Designing a minibinder against a glutamyl-tRNA amidotransferase

How does a small helical protein settle onto a surface where acids, bases and hydrocarbon side chains lie side by side? That is the problem posed by this largely helical site on glutamyl-tRNA amidotransferase from Candidatus Liptonbacteria. A charge that attracts one neighbor may repel the next, and covering a greasy patch can strip water from a polar group beside it.

The target sequence: MLLDKLHSELTAALKEKRAFEVGVLRLLTAAAHNRAIEKRGQGKGDQLTDEEVLEVLKKEAKKRKESIQLFTQGNRRDLAENEAKELALIERYLPAELSEKEVRAHVEKVFASGAVSAEQGFGVVMKEVMKELKGKADAGLVSKVVKEKIG

The starting binder, 65 residues long: STVPEQMEAVDVKEKERKDRKRKLDAYRAVAEANGIDVEPVDDSAEAAELEEKFQRLVKRLLAQQ

A model of the two together, with the target as the first chain:
């Protein structure tokens, strides 16, 4: 189970005194613990599935992606690089995201199917495109590709 | 609660503090790049109240540029 892997990796990092990895893995396991508490409060038990753990990790990755963008916009490349190191660690546990080429192919397929048109606007097009791409592709990349397509 | 459960609760609190600090530091960087001096905010209850104000400020600044 993915959560067991995170705990095992944390234990290994502690034994090997890998301080940066320890810091990130403790935050990831804390996020998973918080999600388990939330699930128990909903009366659904507190054992997370691998899918639920992946959702936690994707949310944590998104936080780093957003801070990277802001630090870059704030001319703080040093801080953006620190966030990128954390992001790379988190991404080790995530499935590979679709490439720009694969995202472009899906967007073209959605338009070719007649499911959307550029005249419906960005929000409507994004909603339709994300039906299949949610959880598989970076939302910023999809947004970029959609904006380029509709013009 | 057991010792492992107490350690997990401490880690959740530390995560929340670090998440808030990350947001405030990032918002501060954007504000400062736009010529607005913002004092560093410690990890405190005051920082929790300021998070929404900084977020709104930064969104306004980015929308104007």

The binder begins with its first helix lying along the site. Each design alters the baseline, the best binder so far, and is compared with it. Every structure and binding verdict here comes from computation, and none has been measured.

1. If D11Q/R22E is made in the first helix, would you call the result a stronger or weaker binder? Prediction: neither; comparable to before. Binder D11 gives up its salt bridge to target R26, and binder R22 its bridges to target E83 and E86. Neither replacement finds a lasting partner. The binder sits differently, which may offset those losses, and the baseline stays.

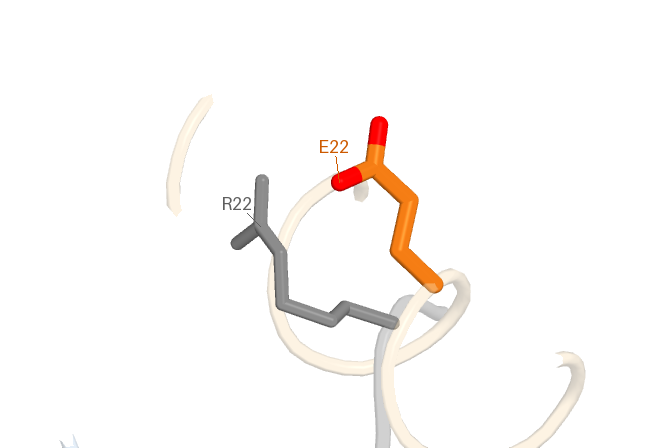
R22E, with the old binder laid onto the new pose, the old side chain gray and the new orange; target residues, blue in close-ups, are too distant to appear. The close-ups each come from a single predicted structure, whose polar contacts are dashed; the text goes by what most predictions agree on, which may be fewer bonds.

2. Is the D19W variant worse at binding than the baseline? Prediction: yes, far worse. Binder D19, midway along the first helix, forms a salt bridge with target K63, despite the like charge of target E60 nearby. With tryptophan, the binder cannot be placed reliably. Both lost charge and added bulk may contribute.

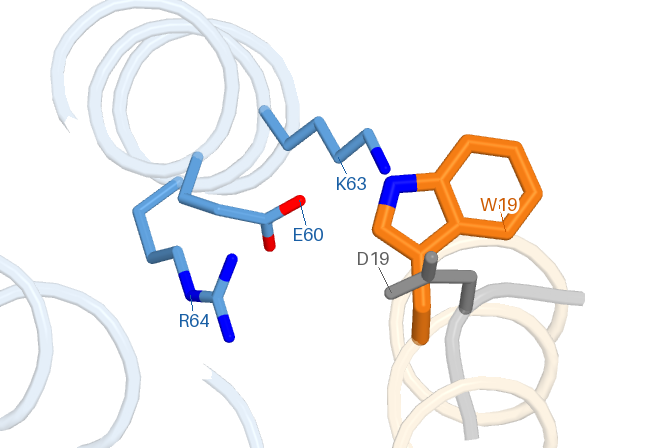
D19W, laid onto the earlier pose, with target E60, K63 and R64.

3. Is D11N/K15Y harmful or helpful? Prediction: helpful, apparently. Binder position 11 loses its salt bridge to target R26 and only grazes A30. At binder position 15, tyrosine lies against target L27, A30 and A31, as lysine does, but trades a salt bridge to E60 and a like-charge approach to K63 for hydrogen bonds to both. Binder L62 leaves target Q73. This comparison cannot divide the credit, and both substitutions enter the new baseline.

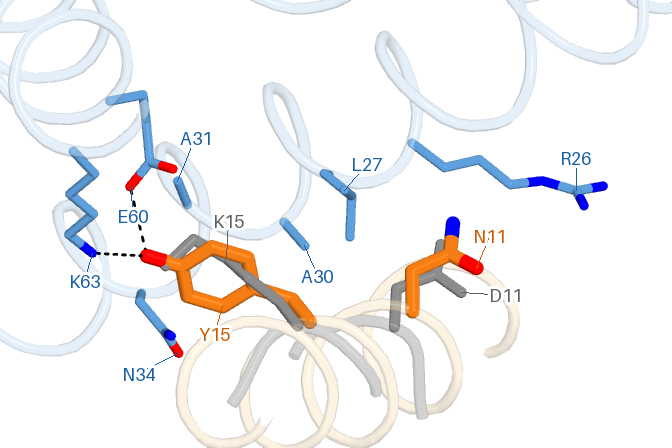
D11N/K15Y with target R26, L27, A30, A31, N34, E60 and K63.

4. Is the K18R variant going to bind the target worse? Prediction: yes, much worse. At this first-helix position, lysine and arginine both rest against target L27, and both carry a positive charge. The broad, flat end of arginine may be harder to accommodate, but the contacts do not explain the loss.

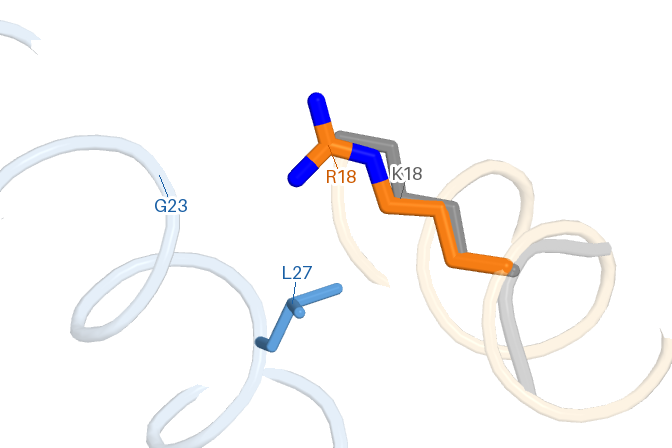
K18R beside target G23 and L27.

5. Does the E8M variant still hold onto the target as well as before? Prediction: yes, about as well. Binder E8, early in the first helix, only brushes target H7 and H33, whereas methionine settles against H33. A negative charge seems dispensable here, but without a clear gain the baseline keeps glutamate.

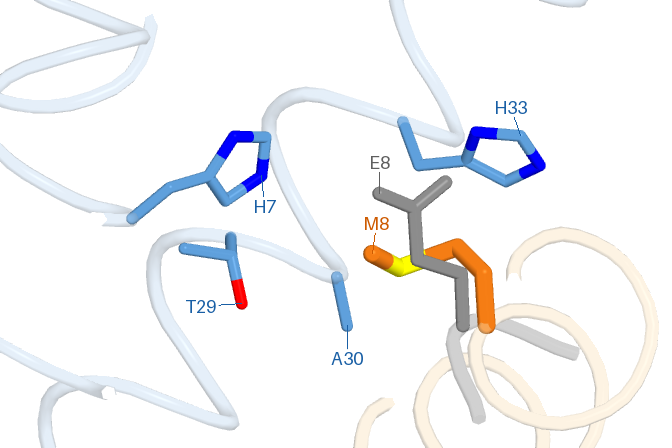
E8M with target H7, T29, A30 and H33.

6. With A45E in the second helix, would you expect a stronger or weaker binder? Prediction: much weaker. Neither alanine nor glutamate keeps in touch with the target. Elsewhere, binder A26 leaves target S67 and binder L62 meets target Q73. An indirect effect on the binder's fold is possible, though the contacts leave the cause open.

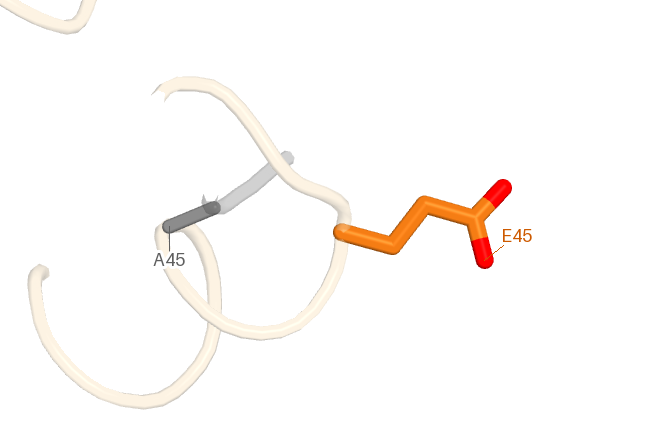
A45E, with the old binder laid onto the new pose and no target residue near enough to draw.

7. Does N11W bind less well than the baseline? Prediction: yes, far less well. Tryptophan merely skims target A30, just as asparagine does, so the large ring earns no extra packing. Binder R22 also stops nestling against target E83, while binder L62 reaches target Q73. Position 11 may be a poor home for a bulky aromatic group.

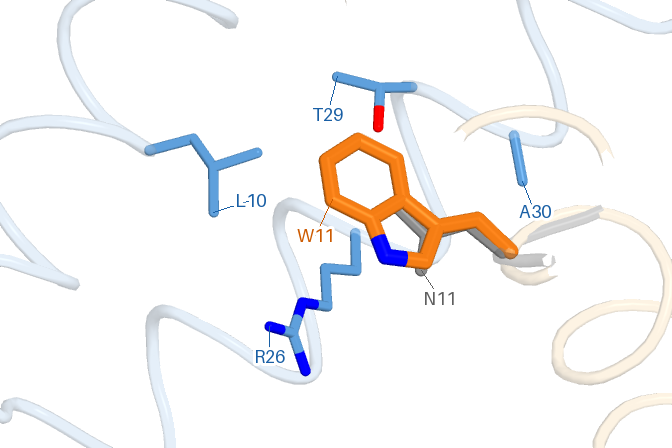
N11W among target L10, R26, T29 and A30.

8. Does D19Q help or harm binding? Prediction: it harms it greatly. The aspartate's salt bridge and packing with target K63 give way to glancing contacts with target L27, E60, K63 and R64. Binder A26 loses target S67, and binder L62 gains target Q73. Pairing with K63 seems to be worth more than relief from the negative charge of E60.

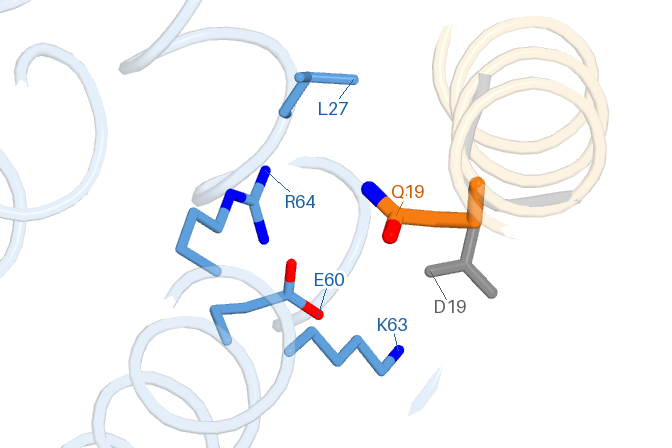
D19Q with target L27, E60, K63 and R64.

9. Is Y27V going to weaken binding? Prediction: yes, it binds worse. Binder Y27, toward the far end of the first helix, leans on target L70. Valine makes no lasting contact, and the binder shifts. The shorter side chain probably cannot span the distance to that leucine.

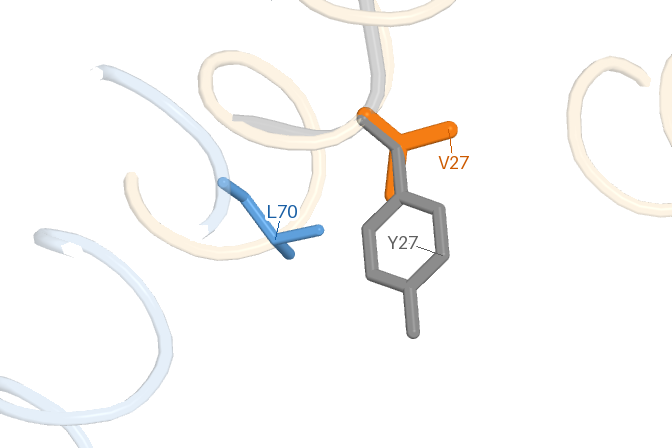
Y27V near target L70.

10. Does the E8T variant keep the baseline's grip? Prediction: no, it holds on far less well. The glutamate's light touch on target H7 and H33 disappears, and binder A26 parts from target S67. Since methionine is tolerated here, lost charge is an unlikely cause. Threonine's shorter reach, or the poorer fit of its branched side chain in a helix, is more plausible.

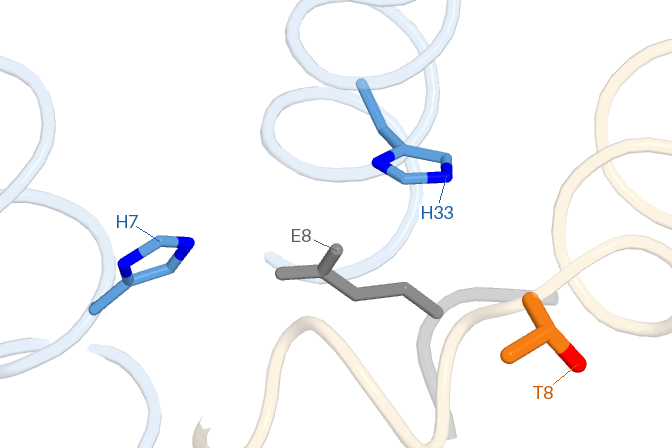
E8T near target H7 and H33.

11. If A26I is made, is the binder stronger or weaker? Prediction: much weaker. Isoleucine meets the same target residues as alanine: S67, L70 and F71. Around it, however, binder D19 loses its packing against target K63, and binder Y27 leaves target L70 as binder F54 arrives there. The extra bulk seems to disturb how the first helix is seated.

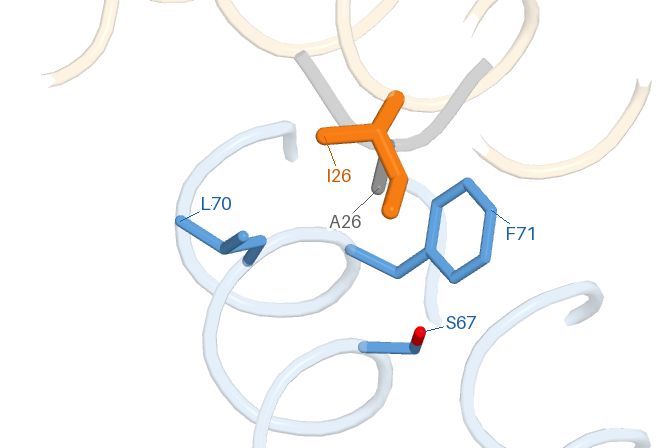
A26I against target S67, L70 and F71.

12. Is D19K/D25N worse at binding than the baseline? Prediction: yes, by a wide margin. In the baseline, binder D19 pairs with target K63 and binder D25 lies against target F71. The variant has no dependable arrangement on the target. Lysine facing lysine is a reasonable suspect, but its effect cannot be separated from that of D25N.

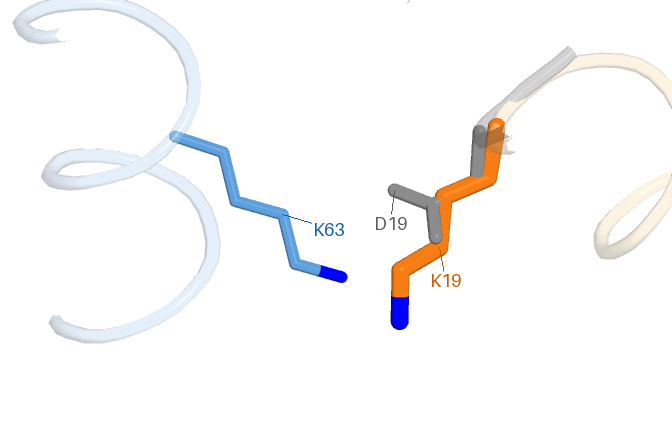
D19K, laid onto the earlier pose, beside target K63.

13. Is E16N/A26L harmful or helpful? Prediction: very harmful, apparently. Beforehand, binder E16 grazes target N34 and binder A26 tucks against target S67, L70 and F71. Afterward, the binder's placement is too uncertain to assign contacts. Crowding by leucine would agree with the isoleucine result, although E16N may share the blame.

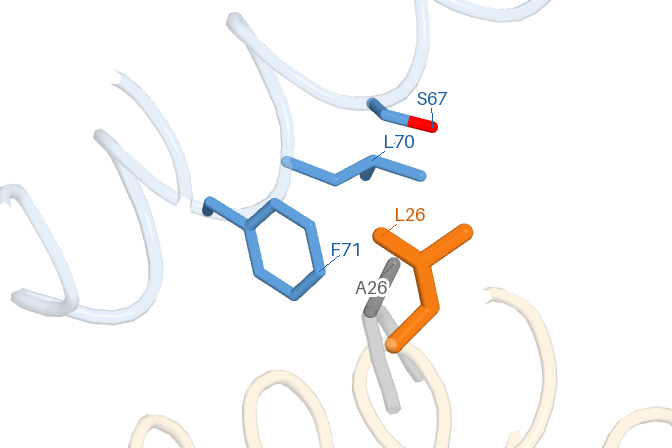
A26L with target S67, L70 and F71.

14. Is the Y15L variant going to bind the target worse? Prediction: yes, far worse. Binder Y15 covers target L27, A30 and A31 while hydrogen bonding to E60 and K63. With leucine, no convincing complex emerges. Tyrosine and the original lysine both offer a polar tip on a long nonpolar body, so leucine may lack both the reach and the polarity for this spot.

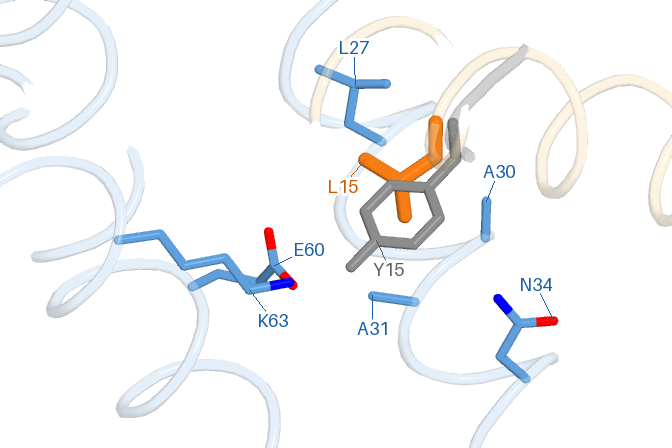
Y15L, laid onto the earlier pose, with target L27, A30, A31, N34, E60 and K63.

15. Does N11D/D19Y still hold onto the target as well as before? Prediction: no, much less well. Aspartate at binder position 11 restores the salt bridge to target R26, while tyrosine at 19 rests on target K63 without pairing with its charge. The binder shifts, and its A26 loses target S67. Either substitution may be costly, and the recovered bridge does not rescue the pair.

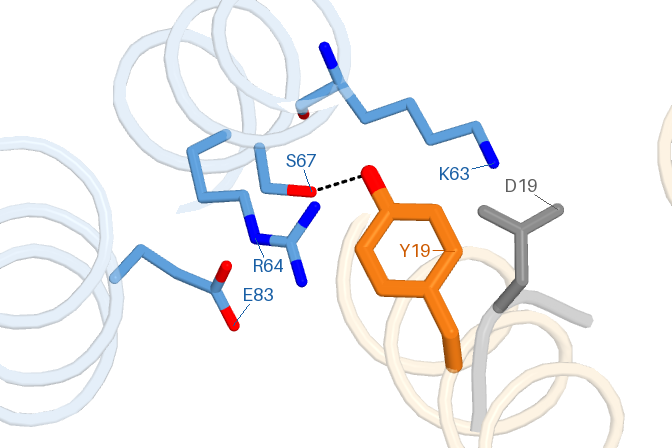
D19Y with target K63, R64, S67 and E83.

16. Would you call the N11Y/D19P variant a stronger or weaker binder? Prediction: much weaker. Binder N11, which brushes target A30, and binder D19, the partner of target K63, are both replaced, and no trustworthy placement remains. Proline removes the charge and tends to break helices, while tyrosine recalls the bulk of N11W. Either could be responsible.

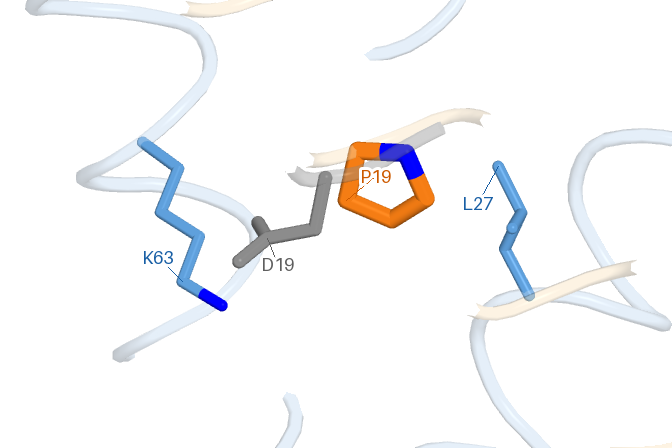
D19P near target L27 and K63.

17. Is the Y15K variant worse at binding than the baseline? Prediction: no, it is better. Lysine exchanges the tyrosine's hydrogen bonds for a salt bridge to target E60, near the like charge of K63, and keeps A30 and A31 while leaving L27. As the binder shifts, its N11 hydrogen bonds to target R26, its E14 rests on that arginine, and its K18 bridges to target E86. These gains may outweigh the packing that binder V12, D19 and A26 lose against target H33, K63 and S67, respectively. The substitution is carried forward.

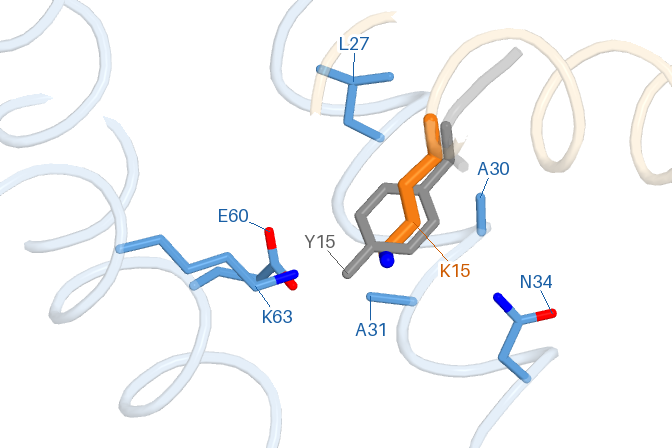
Y15K with target L27, A30, A31, N34, E60 and K63.

The best binder overall is design 17: STVPEQMEAVNVKEKERKDRKRKLDAYRAVAEANGIDVEPVDDSAEAAELEEKFQRLVKRLLAQQ

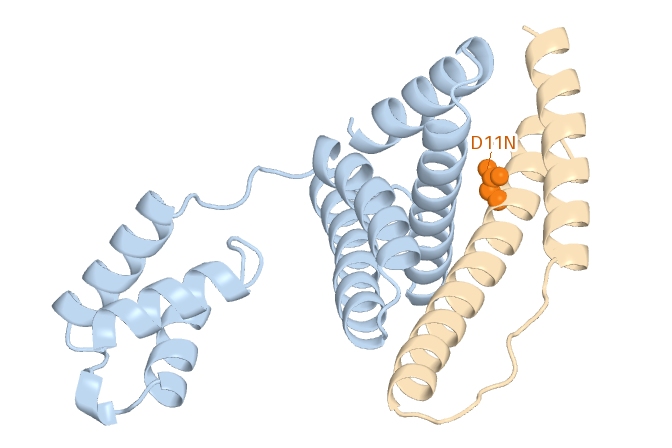
The whole final complex, with the target pale blue, the binder pale orange and the side chain changed by D11N as orange spheres.

With lysine back at position 15, this binder differs from the start only by D11N, yet it is predicted to bind far better, with a confidently modelled interface. That comparison isolates the asparagine. Its second helix also engages the target: binder E51 bridges to target R26, F54 lies against target L14, V22 and R26, V58 meets target L14, and L62 and the nearby loop residue Q65 contact the target's own K15. A neutral residue at 11 may leave R26 freer to pair with E51, though that is an inference.

What, then, does this target want? The predictions favor a small, neutral amide at binder position 11, facing target R26, and a long side chain with a polar tip at 15, preferably lysine reaching target E60. They favor lysine over arginine at 18, and aspartate at 19 opposite target K63. Binder R22 pairs with target E83 and E86, although a comparable design without it leaves its necessity unsettled. At the nonpolar patch of target L70 and F71, they favor a small alanine at 26 and the reach of tyrosine at 27. Position 8, near target H33, accepts glutamate or methionine.

The predictions argue against a large aromatic at binder position 11, leucine at 15, loss of the acid at 19, extra bulk at 26, and short branched residues at 8 or 27. They also favor alanine over glutamate at 45, even though that position makes no lasting contact with the target.